Editing a minibinder against an ABM domain-containing protein

The target is an ABM domain-containing protein from Sordariomycetidae.

Target sequence, possibly a single domain of the protein: MHVFFSLAFVFTRIIATMARSNCTDETYYSVSTLNVLPQNVAKVAEFFTRVSEETLKNEPAAQIYKWYKVAGKDQFVYIEQFASEADYRVHQNKSYVQGLYKEYLPYITEPFVFYPVDNTANRTVGGFERL

Starting binder sequence: MSEEEREKREELKREVLELVERKKREGVNLSRVKEFIRLFDEALEIRDRIAGDDPDLRVDLFDDIVDILGGVLLEARKEAREATGEEGGEEEEE

Backbone model:
Amino acid sequence: MHVFFSLAFVFTRIIATMARSNCTDETYYSVSTLNVLPQNVAKVAEFFTRVSEETLKNEPAAQIYKWYKVAGKDQFVYIEQFASEADYRVHQNKSYVQGLYKEYLPYITEPFVFYPVDNTANRTVGGFERL
Amino acid sequence: MSEEEREKREELKREVLELVERKKREGVNLSRVKEFIRLFDEALEIRDRIAGDDPDLRVDLFDDIVDILGGVLLEARKEAREATGEEGGEEEEE
């Protein structure tokens, strides 16, 4: 007789009890970069400050909405997390989001670069957020 | 992607490319910011007609416009730079 499979079942349950607030199999992650002309860095930062404020005010399903200027480059990094892909697509449809493209597209040096985050049901994502 | 969504995305792409070609035949300098914004507004009118109030289509077609017109802008800037032999930002003019 081989080893009882109850140990494998217990390990699965122990792993499943590690809770992370606001994360589910439906949680949607987005990572992107934007390169801009040097003279537009301050202007782009002002606009994403507004986008962040509008997102915080209007979109409770936006769980993480952070952006950073890359040191030594005319580049921004965007790190976003939404309760679901549908919530992310609602964000993409906001006038304060689409207005950014219309007003800044003439000054970018390339389109947004999206990193294809594993948003599948068995996703390979990890980390923590201190609450 | 549904067959209907695919057809509407192809319709958008066709109409936006036709708009771009018309602007070029009219002699519009698409490397100029004011002219590019006008082109973008006209493309959004096409998106609004094709997508109506379907929120998923409105987002998908917007992304298609950004992709197409971003490429058009970058190509127009490259052509303007090569024609003059200069490397300079294009500024909006009145």

All structures and binding outcomes here are computational predictions, and none has been measured.

The first design makes three binder edits, D63F and G71R in helix 3 and E91P in the tail loop. Beforehand, D63 only grazes target Q92, and the others have no steady contact. The predicted result is a large gain in binding over the start. F63 now packs against target Q92 and Y101, and P91 against target L37 and Y107, while R71 stays unengaged. Trading charges for nonpolar packing probably helps, though no single edit can take the credit. This design becomes the incumbent, the best so far and the base for further edits.

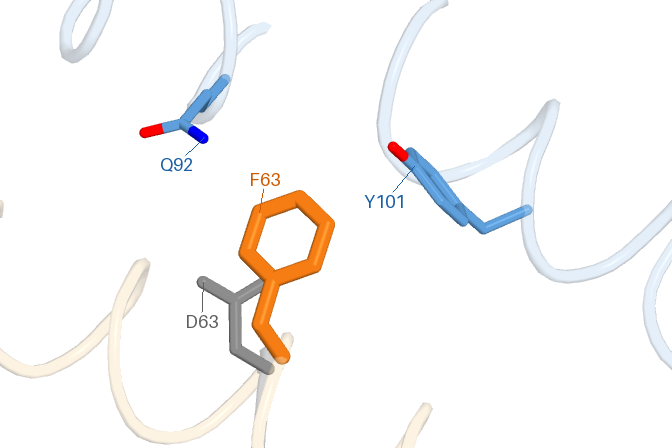
D63F beside target Q92 and Y101, with the old side chain gray, the new one orange and target residues blue. Here and below, any dashes link polar atoms that lie close in one sampled model; the discussion ignores those that don't recur across predictions.

D60P replaces a helix 3 aspartate that forms a salt bridge with target R89. The predicted change in binding is a large decrease. Proline only brushes R89, and binder P91 loses target Y107. The missing charge pair is a likely cause, and proline may also strain the helix.

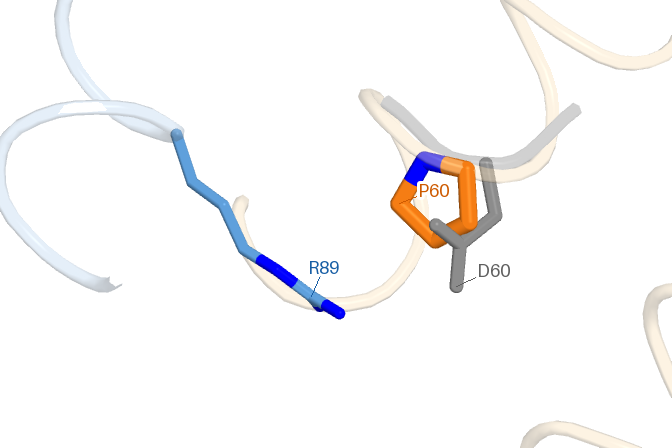
D60P beside target R89.

R47T shortens a helix 2 residue that hydrogen-bonds to target Q98. When it is modeled, the complex is greatly destabilized. The binder can no longer be placed reliably, so its new contacts are unknown, but threonine is probably too short to reach Q98.

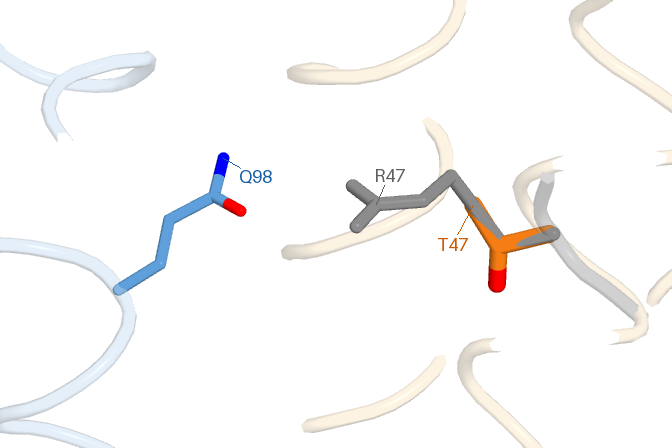
R47T laid onto the earlier design's pose, with target Q98.

D56Y alters a helix 3 residue that holds target R89 through a salt bridge and a backbone hydrogen bond. Predicted binding shows a large loss relative to the incumbent. Tyrosine keeps the backbone bond and lies against R89, which suggests that packing cannot substitute for negative charge here.

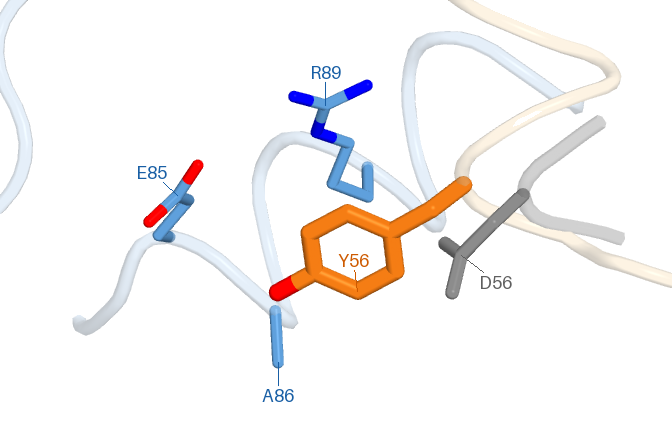
D56Y with target E85, A86 and R89.

The next design combines G70L, L74Y and R77Y in helix 3. G70 skims target L105 and I108, L74 rests on target I108 through P111, and R77 hydrogen-bonds to the backbone of target P106 and I108. The computed change in binding is a steep decrease. No dependable pose emerges. Added bulk may crowd this patch, and tyrosine probably cannot reproduce arginine's hydrogen bonds, but the effects cannot be separated.

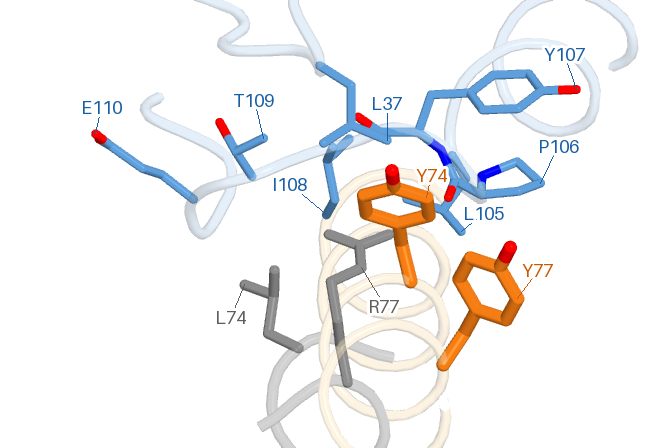
L74Y and R77Y laid onto the earlier design's pose, with target L37 and L105 through E110.

F62M removes a helix 3 ring that sits against target Q98 and Y101. In the model, the complex is strongly destabilized. Methionine touches the same residues, but the pose shifts. Contacts form elsewhere, while binder F36, L74 and P91 lose target P106, P111 and L37, respectively. A flat, rigid ring may seat the binder in a way that a flexible chain cannot.

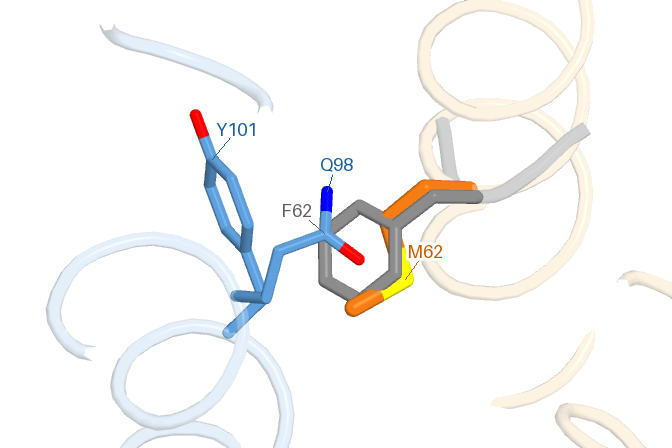
F62M with target Q98 and Y101.

K13I changes a helix 1 lysine that has no lasting contact with the target. The result is a predicted gain in binding over the incumbent. Isoleucine makes no steady contact either, so the interface does not explain the gain. K13I is carried forward.

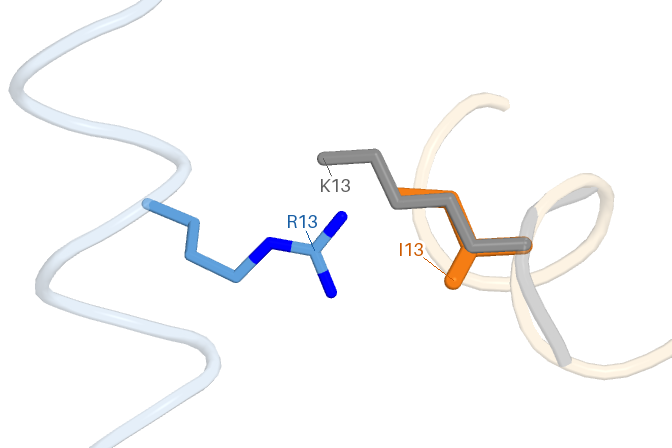
K13I with target R13, the old binder laid onto the new pose.

D60P, F62A and F63W come together in helix 3. D60 pairs with target R89, F62 packs against target Q98 and Y101, and F63 against target Q92 and Y101. Predicted binding decreases sharply. P60 loses contact and A62 hardly reaches its partners, although W63 adds a hydrogen bond to Q92 and packing against target F114. The losses plausibly outweigh these additions, leaving the value of tryptophan alone unknown.

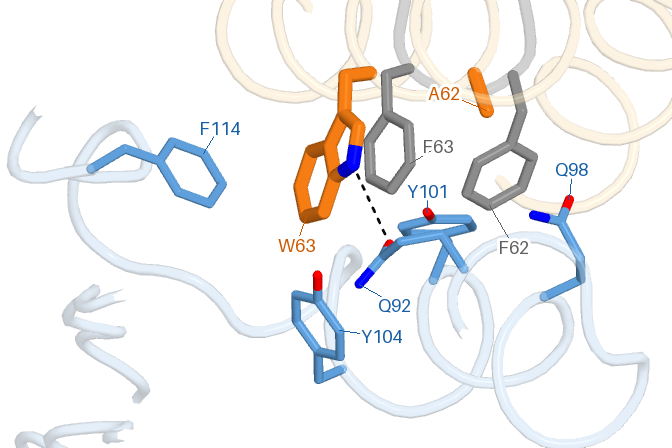
F63W and F62A with target Q92, Q98, Y101, Y104 and F114.

V66I enlarges a helix 3 valine lying against target Y101 and F112, while E90A trims a tail residue that grazes target Q39. When the pair is modeled, the complex is destabilized. I66 keeps the same partners, and A90 lightly touches target L37 and Q39. These contacts offer no clear cause.

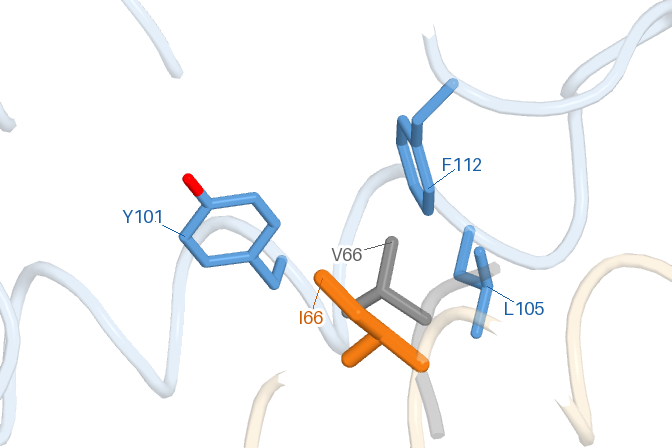
V66I with target Y101, L105 and F112.

Another design joins F40Q in helix 2 with L74M and R77W in helix 3. F40 packs against target K102 and L105, L74 covers target I108 through P111, and R77 bonds to the nearby target backbone. The predicted result is a large loss of binding, with no trustworthy placement of the binder. Reduced nonpolar packing and the removal of arginine's hydrogen bond donors could both contribute.

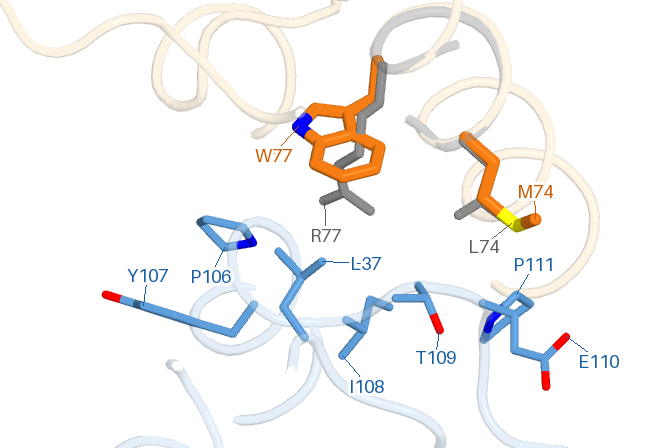
L74M and R77W with target L37 and P106 through P111.

F62A, now alone, removes the ring that meets target Q98 and Y101. The expected change in binding is a large decrease. Alanine scarcely touches either residue, and binder F63 loses Y101, despite new contacts elsewhere. Together with F62M, this suggests that the position needs the ring's shape as well as its bulk.

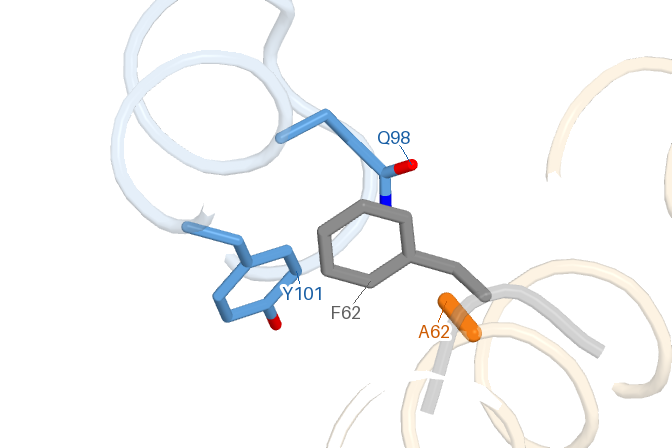
F62A with target Q98 and Y101.

P55S replaces a proline at the start of helix 3 that lightly touches target N93. The modeled complex is destabilized. Serine makes the same faint contact, so the interface gives no explanation, though proline's rigidity may help set the start of the helix.

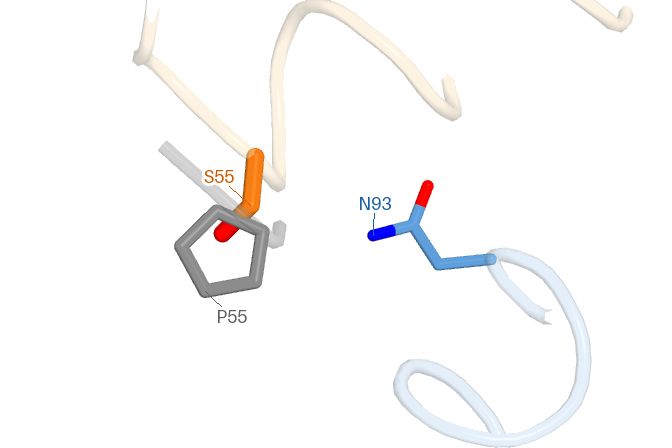
P55S beside target N93.

R6E reverses a charge in helix 1, at a position with no steady target contact. Predicted binding is on a par with the incumbent. E6 also stays unengaged, which may explain the tolerance, although binder D67 gains packing against target I14. The edit is not kept.

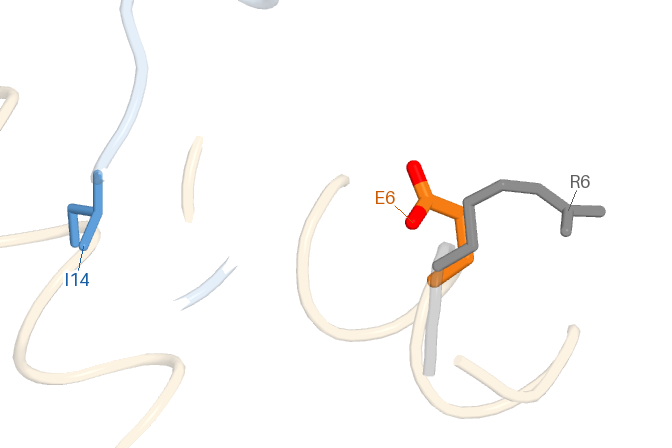
R6E with target I14.

R9N replaces a helix 1 arginine that hydrogen-bonds to target T17. Computed binding is essentially unchanged. Asparagine loses the contact, while binder D60 gains a salt bridge to target R20. Either the hydrogen bond matters little or the new pair offsets it. The incumbent stays.

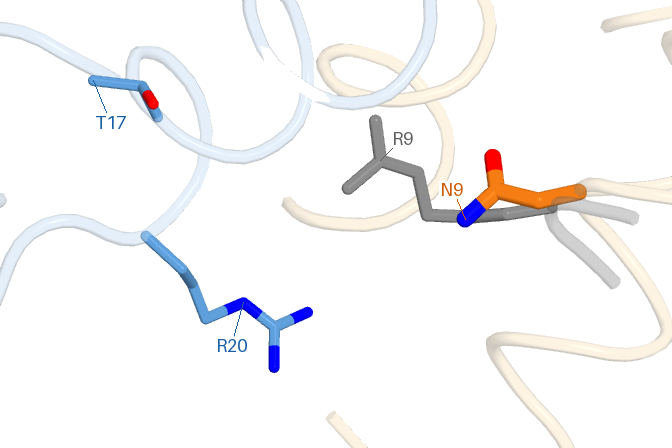
R9N with target T17 and R20.

E5K in helix 1 accompanies I37Q in helix 2. E5 has no steady partner, and I37 rests on target K102 and P106. When these edits are modeled, the complex is stabilized. Q37 retains that packing and adds a hydrogen bond to the K102 backbone, while K5 stays free. Binder F40, D41 and P55 also gain contacts with target Y101, K102 and N93, respectively. Glutamine's new bond is a plausible contributor, but neither edit is tested alone. Both enter the incumbent.

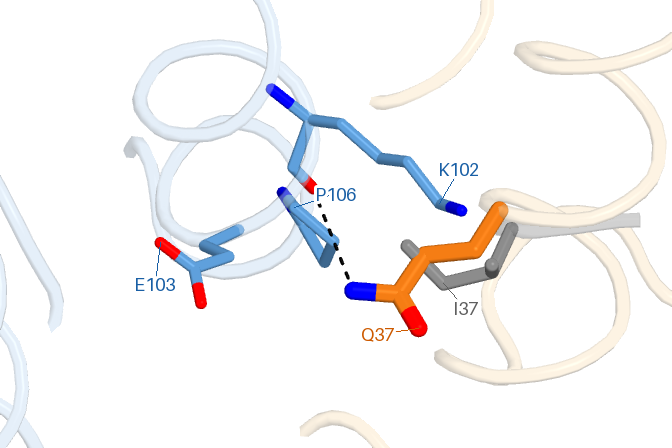
I37Q with target K102, E103 and P106.

E90R reverses the charge of a tail residue that now packs against target Q39. Predicted binding is level with the incumbent. Arginine finds no steady partner, suggesting that the Q39 contact is dispensable. The edit is left behind.

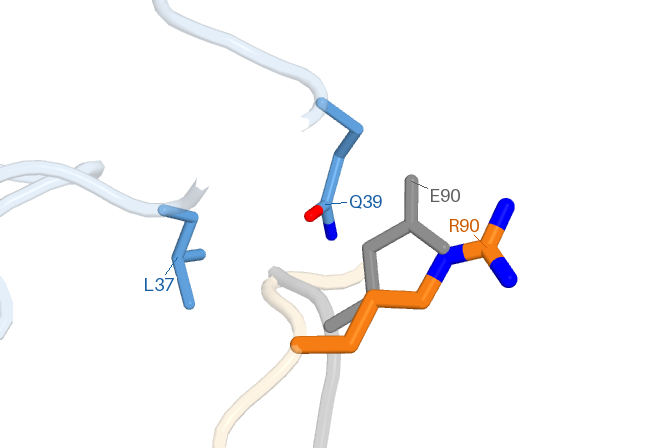
E90R with target L37 and Q39.

V59I and L74Y enlarge two helix 3 residues. V59 nestles against target R89, Q92 and N93, and L74 against target I108 through P111. The predicted change in binding is a large decrease. I59 keeps its partners, but Y74 disengages, and binder F40 and P91 lose target Y101 and L37, respectively. A poor fit for tyrosine seems the likelier cause, although V59I may contribute.

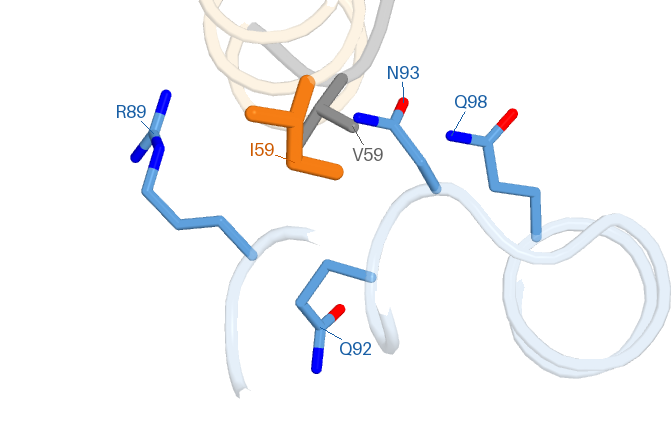
V59I with target R89, Q92, N93 and Q98.

L74F alone changes the same leucine over target I108 through P111. In the model, the complex is destabilized. Phenylalanine keeps those partners, while binder F40 loses target Y101 and binder E90 gains target L37. A ring probably fits this surface less well than branched leucine, even when it touches the same residues.

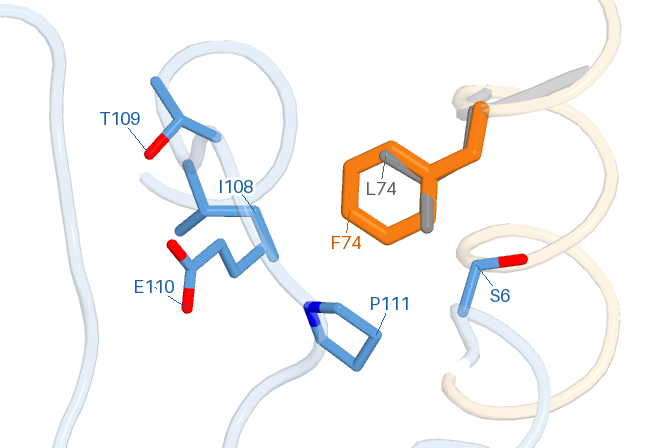
L74F with target S6 and I108 through P111, the old binder laid onto the new pose.

Q37L, D56Y and E90R span helix 2, helix 3 and the tail. Q37 packs against target K102 and P106 and bonds to the K102 backbone, D56 holds target R89, and E90 touches target Q39. Predicted binding shows a large loss relative to the incumbent. The pose shifts: L37 of the binder keeps only its K102 packing, Y56 merely lies against R89, and R90 grazes the target. Lost polar bonds are the likely cause, consistent with the earlier result for D56Y alone.

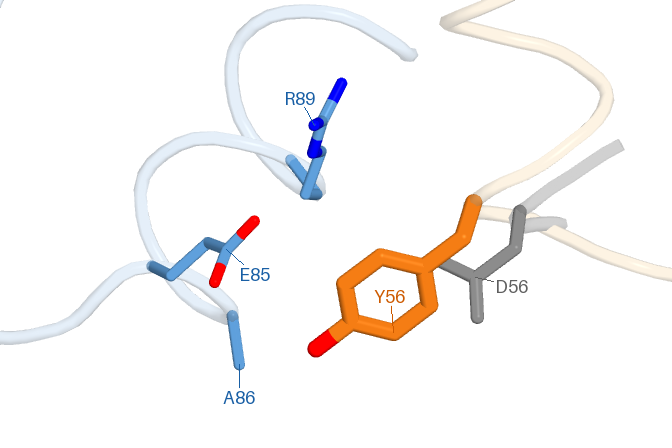
D56Y with target E85, A86 and R89.

The best design overall carries E5K, K13I, I37Q, D63F, G71R and E91P. Its modeled interface is confident, and it is predicted to bind far better than the start.

Final binder sequence: MSEEKREKREELIREVLELVERKKREGVNLSRVKEFQRLFDEALEIRDRIAGDDPDLRVDLFFDIVDILGRVLLEARKEAREATGEEGGEPEEE

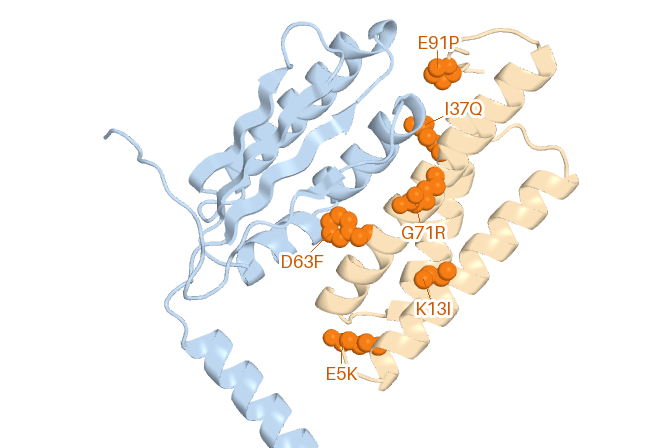
The whole final complex, with the target pale blue, the binder pale orange and side chains that differ from the start as orange spheres.

The predictions favor a binder whose helices 2 and 3 cover target Y101, L105 and P106 with nonpolar side chains, supplied here by V33, F36, F40, F62, F63, V66 and L73. The evidence is clearest for phenylalanine at binder position 62 and, on the neighboring target loop, for leucine at binder position 74. Binder F63 and P91 add packing, and Q37 combines packing with a backbone hydrogen bond, but their support comes from combined edits. Isoleucine is favored at binder position 13 for reasons the contacts do not reveal.

Around this core, the predictions favor matched polar partners: binder D56 and D60 for target R89, and the long R47 for target Q98. Binder D41 pairs with target K102, and R77 bonds to the backbone of target P106 and I108, though neither is tested alone. The models argue against removing the acids facing R89, shortening binder R47, replacing P55, giving up the ring at 62 or introducing one at 74, while they tolerate the charge changes tried alone at 6, 9 and 90.